# Editing a Nanobody Against a (2Fe-2S) Ferredoxin Domain-Containing Protein

The target is a (2Fe-2S) ferredoxin domain-containing protein from Micromonosporaceae, and the binder is a nanobody; residues are numbered sequentially along each chain.

Target sequence: MTDAPPPDVPAVLVCRGCCCGTVAKHPDTDHEAHLARLHRAQEAGELTVRVTDCLNNCDNSNTVVVRPSTAGRRLGGRVTWFGEVLDTGLVEELVSWTAAGGPGAARLPARLADRRQEAPSDRTVAPGE

Starting nanobody sequence: QVQLQESGGGLVQAGGSLRLSCAASGRIDEFYTMGWFRQAPGKEREFVAAVFSRGDLAYNADSVKGRFTISRDNAKNTVSLQMNSLKPEDTAVYYCAAREGLPFTENRVDYWGQGTQVTVSS

A model of the two together, with the target as the first chain:
């Protein structure tokens, strides 16, 4: 929108630490093609991409986290975690969803909803440890 | 599939008011943005105003802020544009537009109306 509030887009954080993006754990996933697809969407202005270190979510590799745009947050969108993002079709759905506004601004497709999860707990050990 | 039908265009004196309406047929859910673009003779089509189907998120172009108010009636799948303090520069064909989600930019519009002429005489 030329005279609307400055366009903003969701931010996609792609885990490439610990188990995420490794052939050792996920030999049948084309990890580089998935990352390349996300970068192409960034080049098109549909989302931003940041590759990040381990998100402490190894049981659910590959992890992708989507932060809402400013408009999306105003509409009730929140940071959304996805695990087991191992299939090219899921990456295409994630790009399509974020390009349509992402959290709060677009309906989450069923296949992505099936991969949605809580952020890993960073709760500390019991007192005295 | 969505079809959009505008109404309410016409001739008005500068300083006057008009109200445009746009009715959508077909499915419009809570994640659609509806709004208006306009195109004056010899100019590119430009954004005017938009409103998201849920929440209080609405946008106006700077050139119409304070003069135009967009509103929606989700029960009737209708969006309206109240245009006050009209100027000759507002003369244009006004197009209703709809898309799923955001942002509401011309190249991402999914459905266009046929357009309705607004002419503001000096």
């Amino acid at each position: 929108m030329t005279d609307a509030p400055p366009p903003d887009v969701p931010a996609v954080l792609v885990c490439r630490g610990c188990c995420c993006g490794t052939v050792a754990k996920h030999p049948d996933t084309d990890h580089e093609a998935h990352l390349a697809r996300l970068h192409r969407a960034q080049e098109a202005g549909e989302l931003t991409v940041r590759v990040t270190d381990c998100l402490n979510n190894c049981d659910n590799s590959n992890t992708v986290v989507v932060r809402p745009s400013t408009a999306g947050r105003r509409l009730g969108g929140r940071v959304t975690w996805f695990g087991e993002v191992l299939d090219t079709g899921l990456v295409e759905e994630l790009v399509s969803w974020t390009a349509a506004g992402g959290p709060g601004a677009a309906r989450l497709p069923a296949r992505l909803a099936d991969r949605r999860q809580e952020a890993p707990s960073d709760r500390t050990v019991a007192p005295g440890e | 599939q969505v079809q959009l039908q505008e109404s309410g265009g016409g001739l008005v004196q500068a300083g006057g008011s008009l109200r445009l309406s746009c009715a959508a047929s077909g499915r419009i859910d809570e994640f659609y943005t509806m709004g208006w673009f306009r195109q004056a003779p010899g100019k590119e089509r430009e954004f005017v105003a938009a409103v998201f189907s849920r929440g209080d998120l609405a946008y106006n172009a700077d050139s119409v802020k304070g003069r135009f108010t967009i509103s929606r009636d989700n029960a009737k799948n209708t969006v309206s544009l109240q245009m006050n303090s009209l100027k000759p520069e507002d003369t244009a064909v006004y197009y209703c537009a709809a898309r799923e989600g955001l942002p509401f930019t011309e190249n991402r519009v999914d459905y266009w109306g046929q357009g309705t002429q607004v002419t503001v005489s000096s």

The structures and the effects on binding described here are all computed by a prediction model; they are plausible estimates, and none has been measured.

## 1. F31Y + L102I

The first mutant changes two binder loops. In CDR1, Phe31 packs against target residues Ala105, Ala106 and Arg107. In CDR3, Leu102 packs on target Ala105, and its backbone hydrogen-bonds with the backbones of Ala100 and Gly101. Tyr keeps the aromatic ring and adds a hydroxyl; Ile keeps Leu's size but branches closer to the backbone.

Versus the best design so far, here the starting one, F31Y + L102I is predicted to bind worse. The model finds no reliable placement for either new side chain, so the contacts don't explain the loss. The starting design is kept.

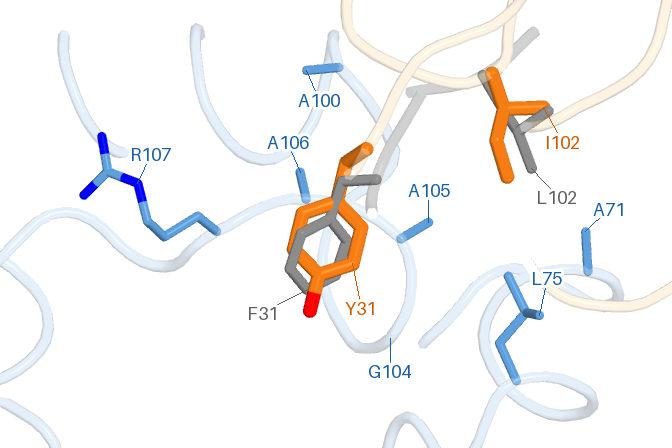
Close-up of F31Y and L102I near target residues Ala71, Leu75, Ala100 and Gly104 to Arg107, with the old side chains gray, the new ones orange and the target's residues blue. Here and below, any dashes link polar atoms that lie close in one sampled model; the text follows the consensus of the predictions, so the two can differ.

## 2. F31Y + L102I + P103Y

The same two edits return with a third, again on the starting design. Pro103, next to Leu102 in CDR3, only grazes target Ala99.

The predicted affinity conferred by F31Y + L102I + P103Y exceeds that of the best design so far, and all three edits are carried forward. Tyr103 now packs on Pro7, Ala99, Ala100 and Gly101, and its side chain hydrogen-bonds to the backbone of Asp8. Tyr31 holds the contacts Phe31 had. The pose shifts, and binder Arg54 loses its hydrogen bond to the backbone of Gly104. Since the first two edits alone are predicted to do worse, P103Y makes the difference in this setting, probably because a large aromatic side chain with a hydroxyl reaches more of the target than Pro can.

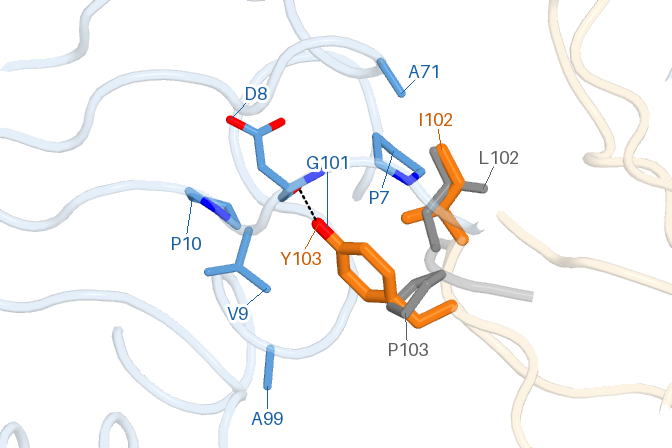
Close-up of P103Y and L102I with target residues Pro7, Asp8, Ala99 and Gly101 among those drawn.

## 3. F52S + D56Y + L57K + A58G

This mutant rewrites much of CDR2. Phe52 packs on target Leu75 and Ala105, and Leu57 packs on Leu75. Asp56 and Ala58 make only light contact with the start of the target chain, around Met1 to Ala4.

For the F52S + D56Y + L57K + A58G mutant, predicted affinity relative to the best design so far falls steeply. None of the four new side chains is placed with confidence. A likely factor is that polar Ser and charged Lys replace two hydrophobic side chains facing Leu75, though the edits can't be separated. The best design so far is unchanged.

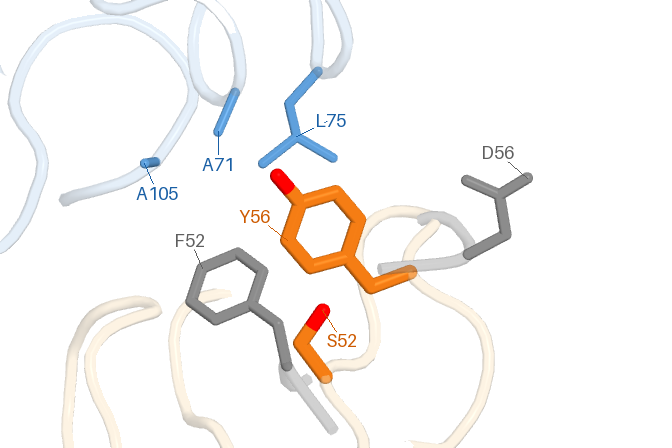
Close-up of D56Y and F52S with target residues Ala71, Leu75 and Ala105.

## 4. F104L + R108K

Both edits are in CDR3. Phe104 has no steady contact with the target, and Arg108 just brushes Ala99. Leu is hydrophobic but not aromatic; Lys keeps Arg's positive charge.

On this prediction, F104L + R108K would make binding weaker. The new side chains have no dependable position, and the slight contacts of the old ones don't account for the result. Neither edit is kept.

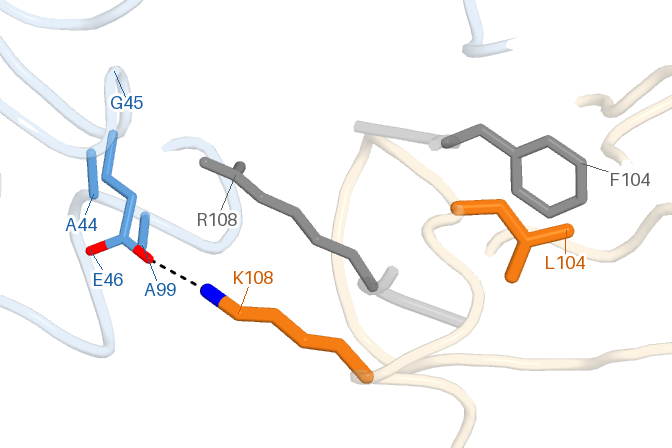
Close-up of R108K and F104L with target residues Ala44, Gly45, Glu46 and Ala99.

## 5. Y31P + F52I + Y59G + R108S

Three aromatic residues change here, along with Arg108, which still only skims Ala99. Tyr31 packs on target Ala105, Ala106 and Arg107; Phe52 on Leu75 and Ala105; and Tyr59, in CDR2, on Ala4, Pro5 and Pro7.

The Y31P + F52I + Y59G + R108S mutant is scored against the best design so far. Its predicted binding is judged far worse, and the edits are dropped. The replacements can't be located reliably. Losing three aromatic rings from the contact surface at once plausibly contributes, but no single edit can be blamed.

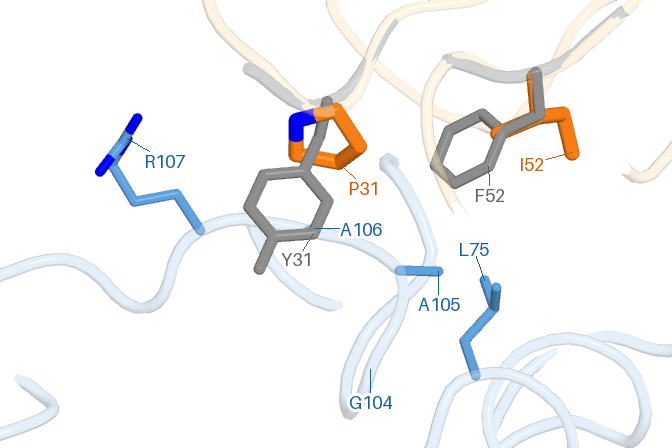
Close-up of Y31P and F52I, laid onto the earlier design's pose, with target residues Leu75 and Gly104 to Arg107.

## 6. M34I + R99S + R108K + D110A

Met34 in CDR1 and Arg99 and Asp110 in CDR3 have no steady contact with the target. Arg108 touches Ala99 lightly.

Versus the best design so far, M34I + R99S + R108K + D110A is predicted to bind better, and it takes over as the best. The Lys108 side chain now hydrogen-bonds to the backbone of Ala99. Elsewhere, the binder's own Glu46 packs on target Thr2, and binder Thr105 packs on target Asp3. The other three edited positions still don't touch the target. Lys108 may help through its new hydrogen bond, but R108K also appeared in the weaker F104L + R108K mutant, so the gain belongs to the group.

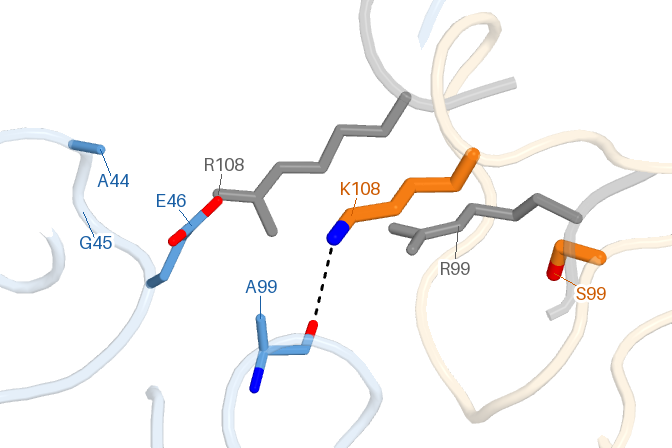
Close-up of R108K and R99S with target residues Ala44, Gly45, Glu46 and Ala99.

## 7. E30D + F52Y + G55D + I102T

Glu30, in CDR1, forms a salt bridge with target Arg107. Phe52 packs on Leu75 and Ala105, while Gly55 lightly meets Leu75. Ile102 packs on Ala105 and shares a backbone hydrogen bond with Ala100.

The predicted affinity conferred by E30D + F52Y + G55D + I102T trails that of the best design so far by a wide margin. No trustworthy position emerges for the new residues. One possible factor is that Thr is more polar than Ile where the binder meets Ala105, but four changes are mixed together. The best design so far stands.

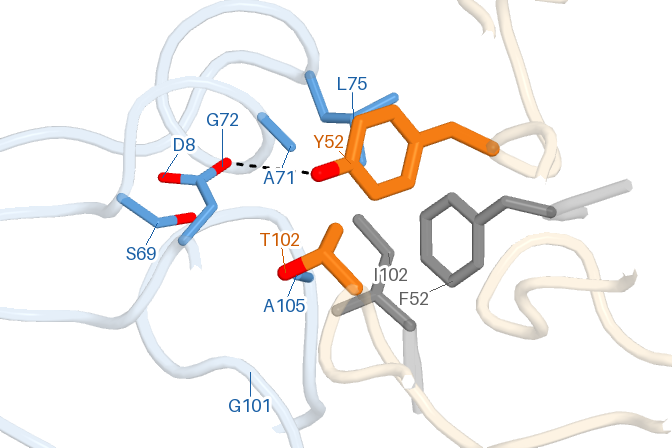
Close-up of I102T and F52Y with target residues Ala71, Leu75, Gly101 and Ala105 among those drawn.

## 8. Y31S + Y103H

Both tyrosines touch the target broadly. Tyr31 packs on Gly104, Ala105, Ala106 and Arg107. Tyr103 packs on Pro6, Pro7, Ala99, Ala100 and Gly101, and its side chain hydrogen-bonds to the backbone of Asp8.

For the Y31S + Y103H mutant, predicted affinity relative to the best design so far drops sharply. The model can't place Ser31 or His103 with confidence. Ser is too small to replace the packing of a Tyr ring, which may explain part of the loss; the share due to His103 is unknown. Both tyrosines stay.

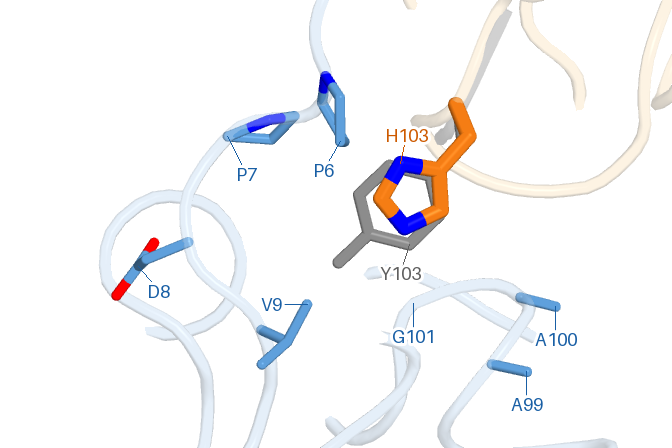
Close-up of Y103H, laid onto the earlier design's pose, with target residues Pro6, Pro7, Asp8 and Ala99 to Gly101 among those drawn.

## 9. Y31M + E106D

Tyr31 is edited again, now to a flexible hydrophobic residue. In CDR3, Glu106 makes a hydrogen bond from its backbone to target Asp3, although its negative side chain lies near that residue's like charge. Asp would keep the charge on a shorter side chain.

On this prediction, Y31M + E106D would make binding much weaker. Neither replacement settles into a clear position. Met is hydrophobic but lacks an aromatic ring, which may matter beside Ala105 and Arg107. The edits are not carried forward.

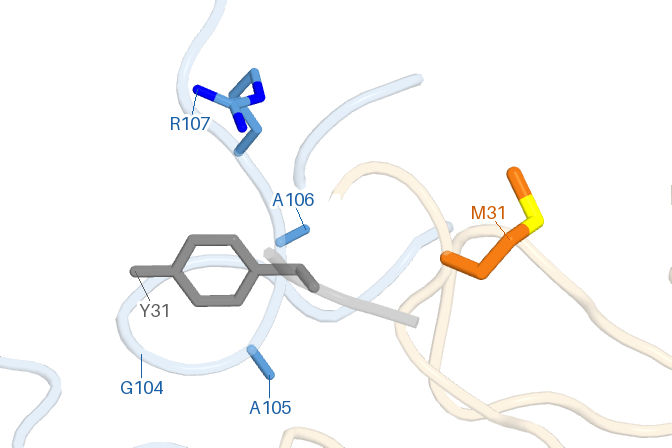
Close-up of Y31M, laid onto the earlier design's pose, with target residues Gly104, Ala105, Ala106 and Arg107.

## 10. Y31E

This single edit tests position 31 alone. Glu swaps Tyr's ring, packed on target Gly104 to Arg107, for a negative charge that could in principle attract Arg107.

The Y31E mutant is scored against the best design so far. Its predicted binding is judged far worse, so Tyr31 remains. Glu31 has no well-defined placement. With nothing else changed, the loss belongs to this edit: any attraction to Arg107 apparently doesn't make up for the lost aromatic packing.

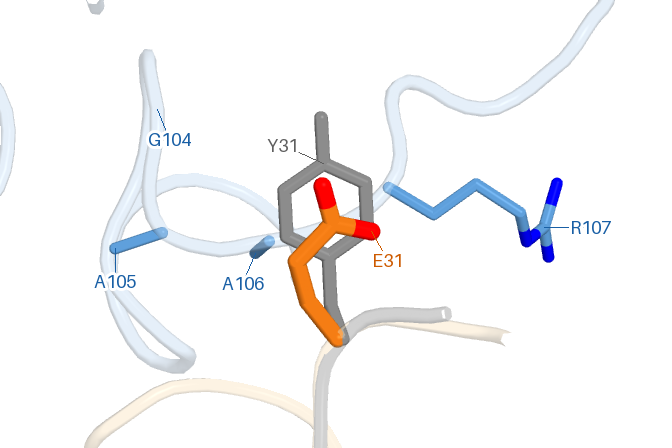
Close-up of Y31E with target residues Gly104, Ala105, Ala106 and Arg107.

## 11. D29E + Y31T + G101D + T105L

Asp29, in CDR1, packs on target Arg107 and forms a salt bridge with it. Tyr31 packs on Gly104 to Arg107. In CDR3, Gly101 lightly touches Ala100 and Ala105, and Thr105 packs on Asp3.

Versus the best design so far, D29E + Y31T + G101D + T105L is predicted to bind far worse. The new side chains are left without a convincing arrangement. Thr31 lacks Tyr's ring, a likely contributor, but the other three edits may also cost affinity. All four are set aside.

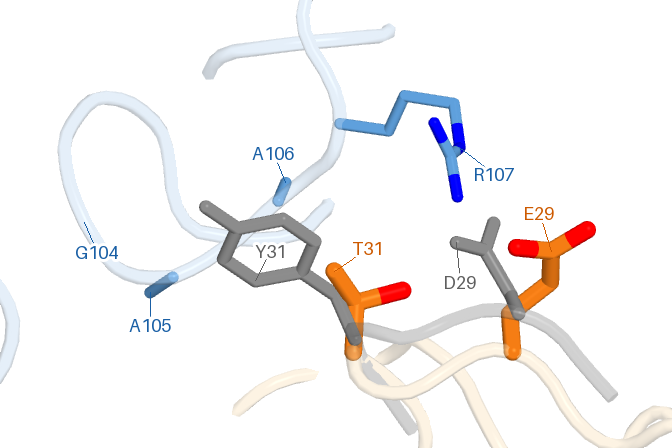
Close-up of Y31T and D29E, laid onto the earlier design's pose, with target residues Gly104, Ala105, Ala106 and Arg107.

## 12. D29K + E30D + F52L + F104P

Asp29 and Glu30 both form salt bridges with target Arg107. Phe52 packs on Leu75 and Ala105, and Phe104 lightly touches Ala4.

The predicted affinity conferred by D29K + E30D + F52L + F104P falls far below that of the best design so far, which is retained. The model offers no firm position for any replacement. D29K puts a positive charge where a negative one faced Arg107, so repulsion is a plausible part of the loss, though not a proven sole cause.

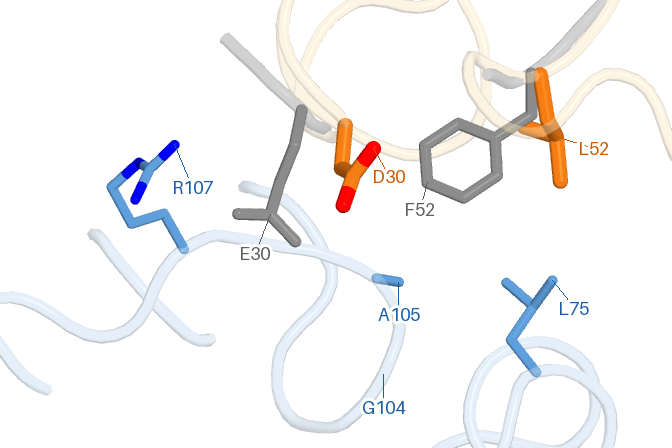
Close-up of F52L and E30D, laid onto the earlier design's pose, with target residues Leu75, Gly104, Ala105 and Arg107.

## 13. E100R + T105H

Two CDR3 residues change. Glu100 only grazes target Ala100, and Thr105 packs on Asp3.

For the E100R + T105H mutant, predicted affinity relative to the best design so far rises, and both edits are carried forward. Arg100 touches Ala100 no more than Glu100 did, and His105 has no steady contact. Ile102 gains a backbone hydrogen bond with Ala105, while Lys108 loses its bond to the backbone of Ala99. These mixed changes don't clearly explain the gain.

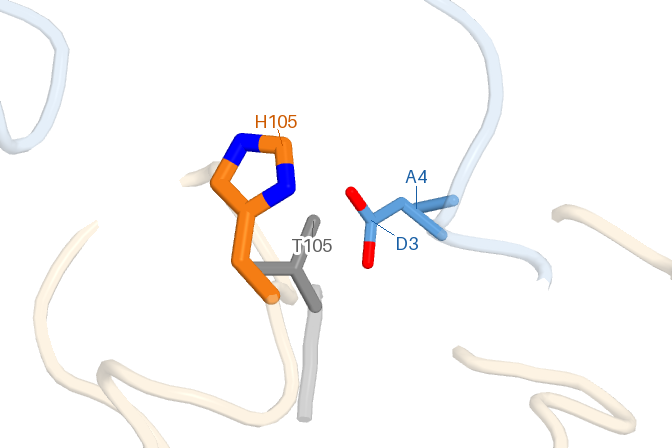
Close-up of T105H with target residues Asp3 and Ala4.

## 14. Y31G + I102T + K108L

Tyr31 packs on target Gly104 to Arg107. Ile102 packs on Ala105 and makes backbone hydrogen bonds with Ala100 and Ala105. Lys108 now forms a salt bridge with target Glu46.

On this prediction, Y31G + I102T + K108L would make binding much weaker, and the best design so far is kept. Gly31 merely grazes Ala100, Thr102 packs on Ala71, and Leu108 packs on Gly45. The pose shifts: Asp29 loses both its packing and its salt bridge with Arg107, and Tyr103 loses its hydrogen bond to Asp8. Binder Arg54 and Arg100 gain hydrogen bonds, to the backbone of Gly104 and to Ser96, and Arg100 also packs on Ala99. The likely reason is that these gains don't repay the lost packing and charge pairs.

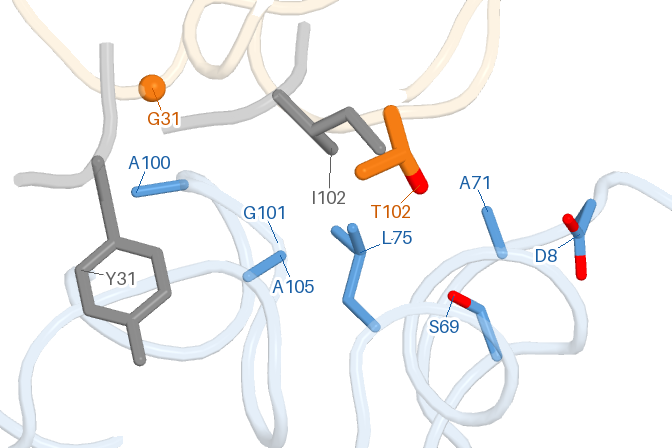
Close-up of I102T and Y31G with target residues Ala71, Leu75, Ala100, Gly101 and Ala105 among those drawn.

## 15. Y103T

Tyr103 packs on target Pro7, Ala99, Ala100 and Gly101, and its side chain hydrogen-bonds to the backbone of Asp8. Thr is much smaller but keeps a hydroxyl.

The Y103T mutant is scored against the best design so far. Its predicted binding is judged better, and Thr103 is carried forward. Its side chain hydrogen-bonds to the backbones of Ala99 and Ala100, its own backbone bonds with that of Ala100, and it packs on Pro6 and Ala100. The pose shifts, bringing Phe47 onto Pro5 and Ile102 onto Pro6, though Asp62 now sits near the like charge of target Asp3. Perhaps a small side chain with a hydroxyl suits this spot by allowing a closer hydrogen-bonded fit.

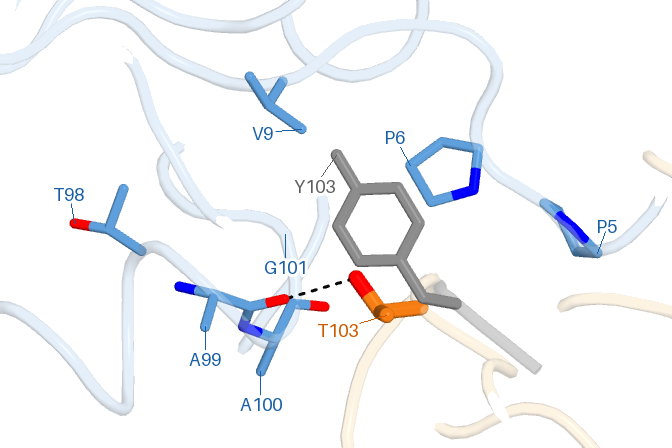
Close-up of Y103T with target residues Pro5, Pro6 and Ala99 to Gly101 among those drawn.

## The overall best design

The Y103T mutant is the overall best, and its predicted binding is far better than the starting design's. Relative to that start it carries F31Y + M34I + R99S + E100R + L102I + P103T + T105H + R108K + D110A.

Final nanobody sequence: QVQLQESGGGLVQAGGSLRLSCAASGRIDEYYTIGWFRQAPGKEREFVAAVFSRGDLAYNADSVKGRFTISRDNAKNTVSLQMNSLKPEDTAVYYCAASRGITFHENKVAYWGQGTQVTVSS

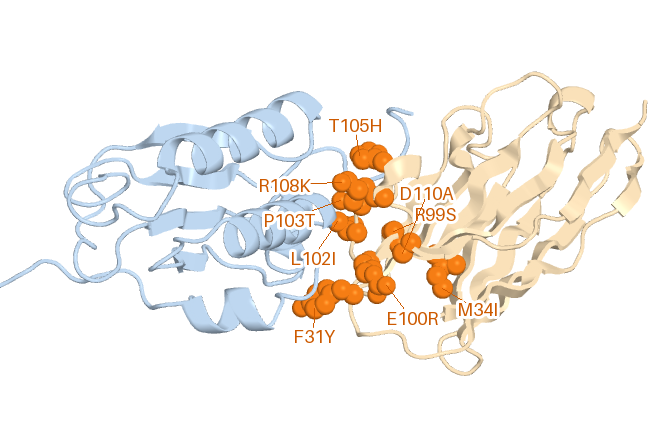
The whole final complex, with the target in pale blue, the binder in pale orange and the side chains that differ from the start as orange spheres.

## What this target wants from a binder

The predictions favor an aromatic residue at binder position 31, against target Gly104 to Arg107. Y31E alone is predicted to be very costly, and Pro, Ser, Met, Thr and Gly all appear in much weaker mutants, though always with other edits.

Keep Phe52 and Leu57 as hydrophobic contacts for Leu75. Every change tried at 52, even to Tyr, Ile or Leu, sits in a far weaker group, so the preference for Phe is likely but not isolated. Keep Ile102 near Pro6 and Ala105; Thr there appears only in failing combinations.

At position 103, Thr is predicted to beat Tyr, and Tyr to beat Pro when Tyr31 and Ile102 are present. A side chain that can hydrogen-bond to the target's backbone seems useful there, and greater size isn't automatically better.

Charge should complement the target: negative Asp29 faces Arg107, and positive Lys108 faces Glu46. Avoid reversing the first or neutralizing the second, while remembering that both were tested only alongside other edits. Finally, residues with little or no target contact can still belong to improved groups, so contacts alone don't settle every choice.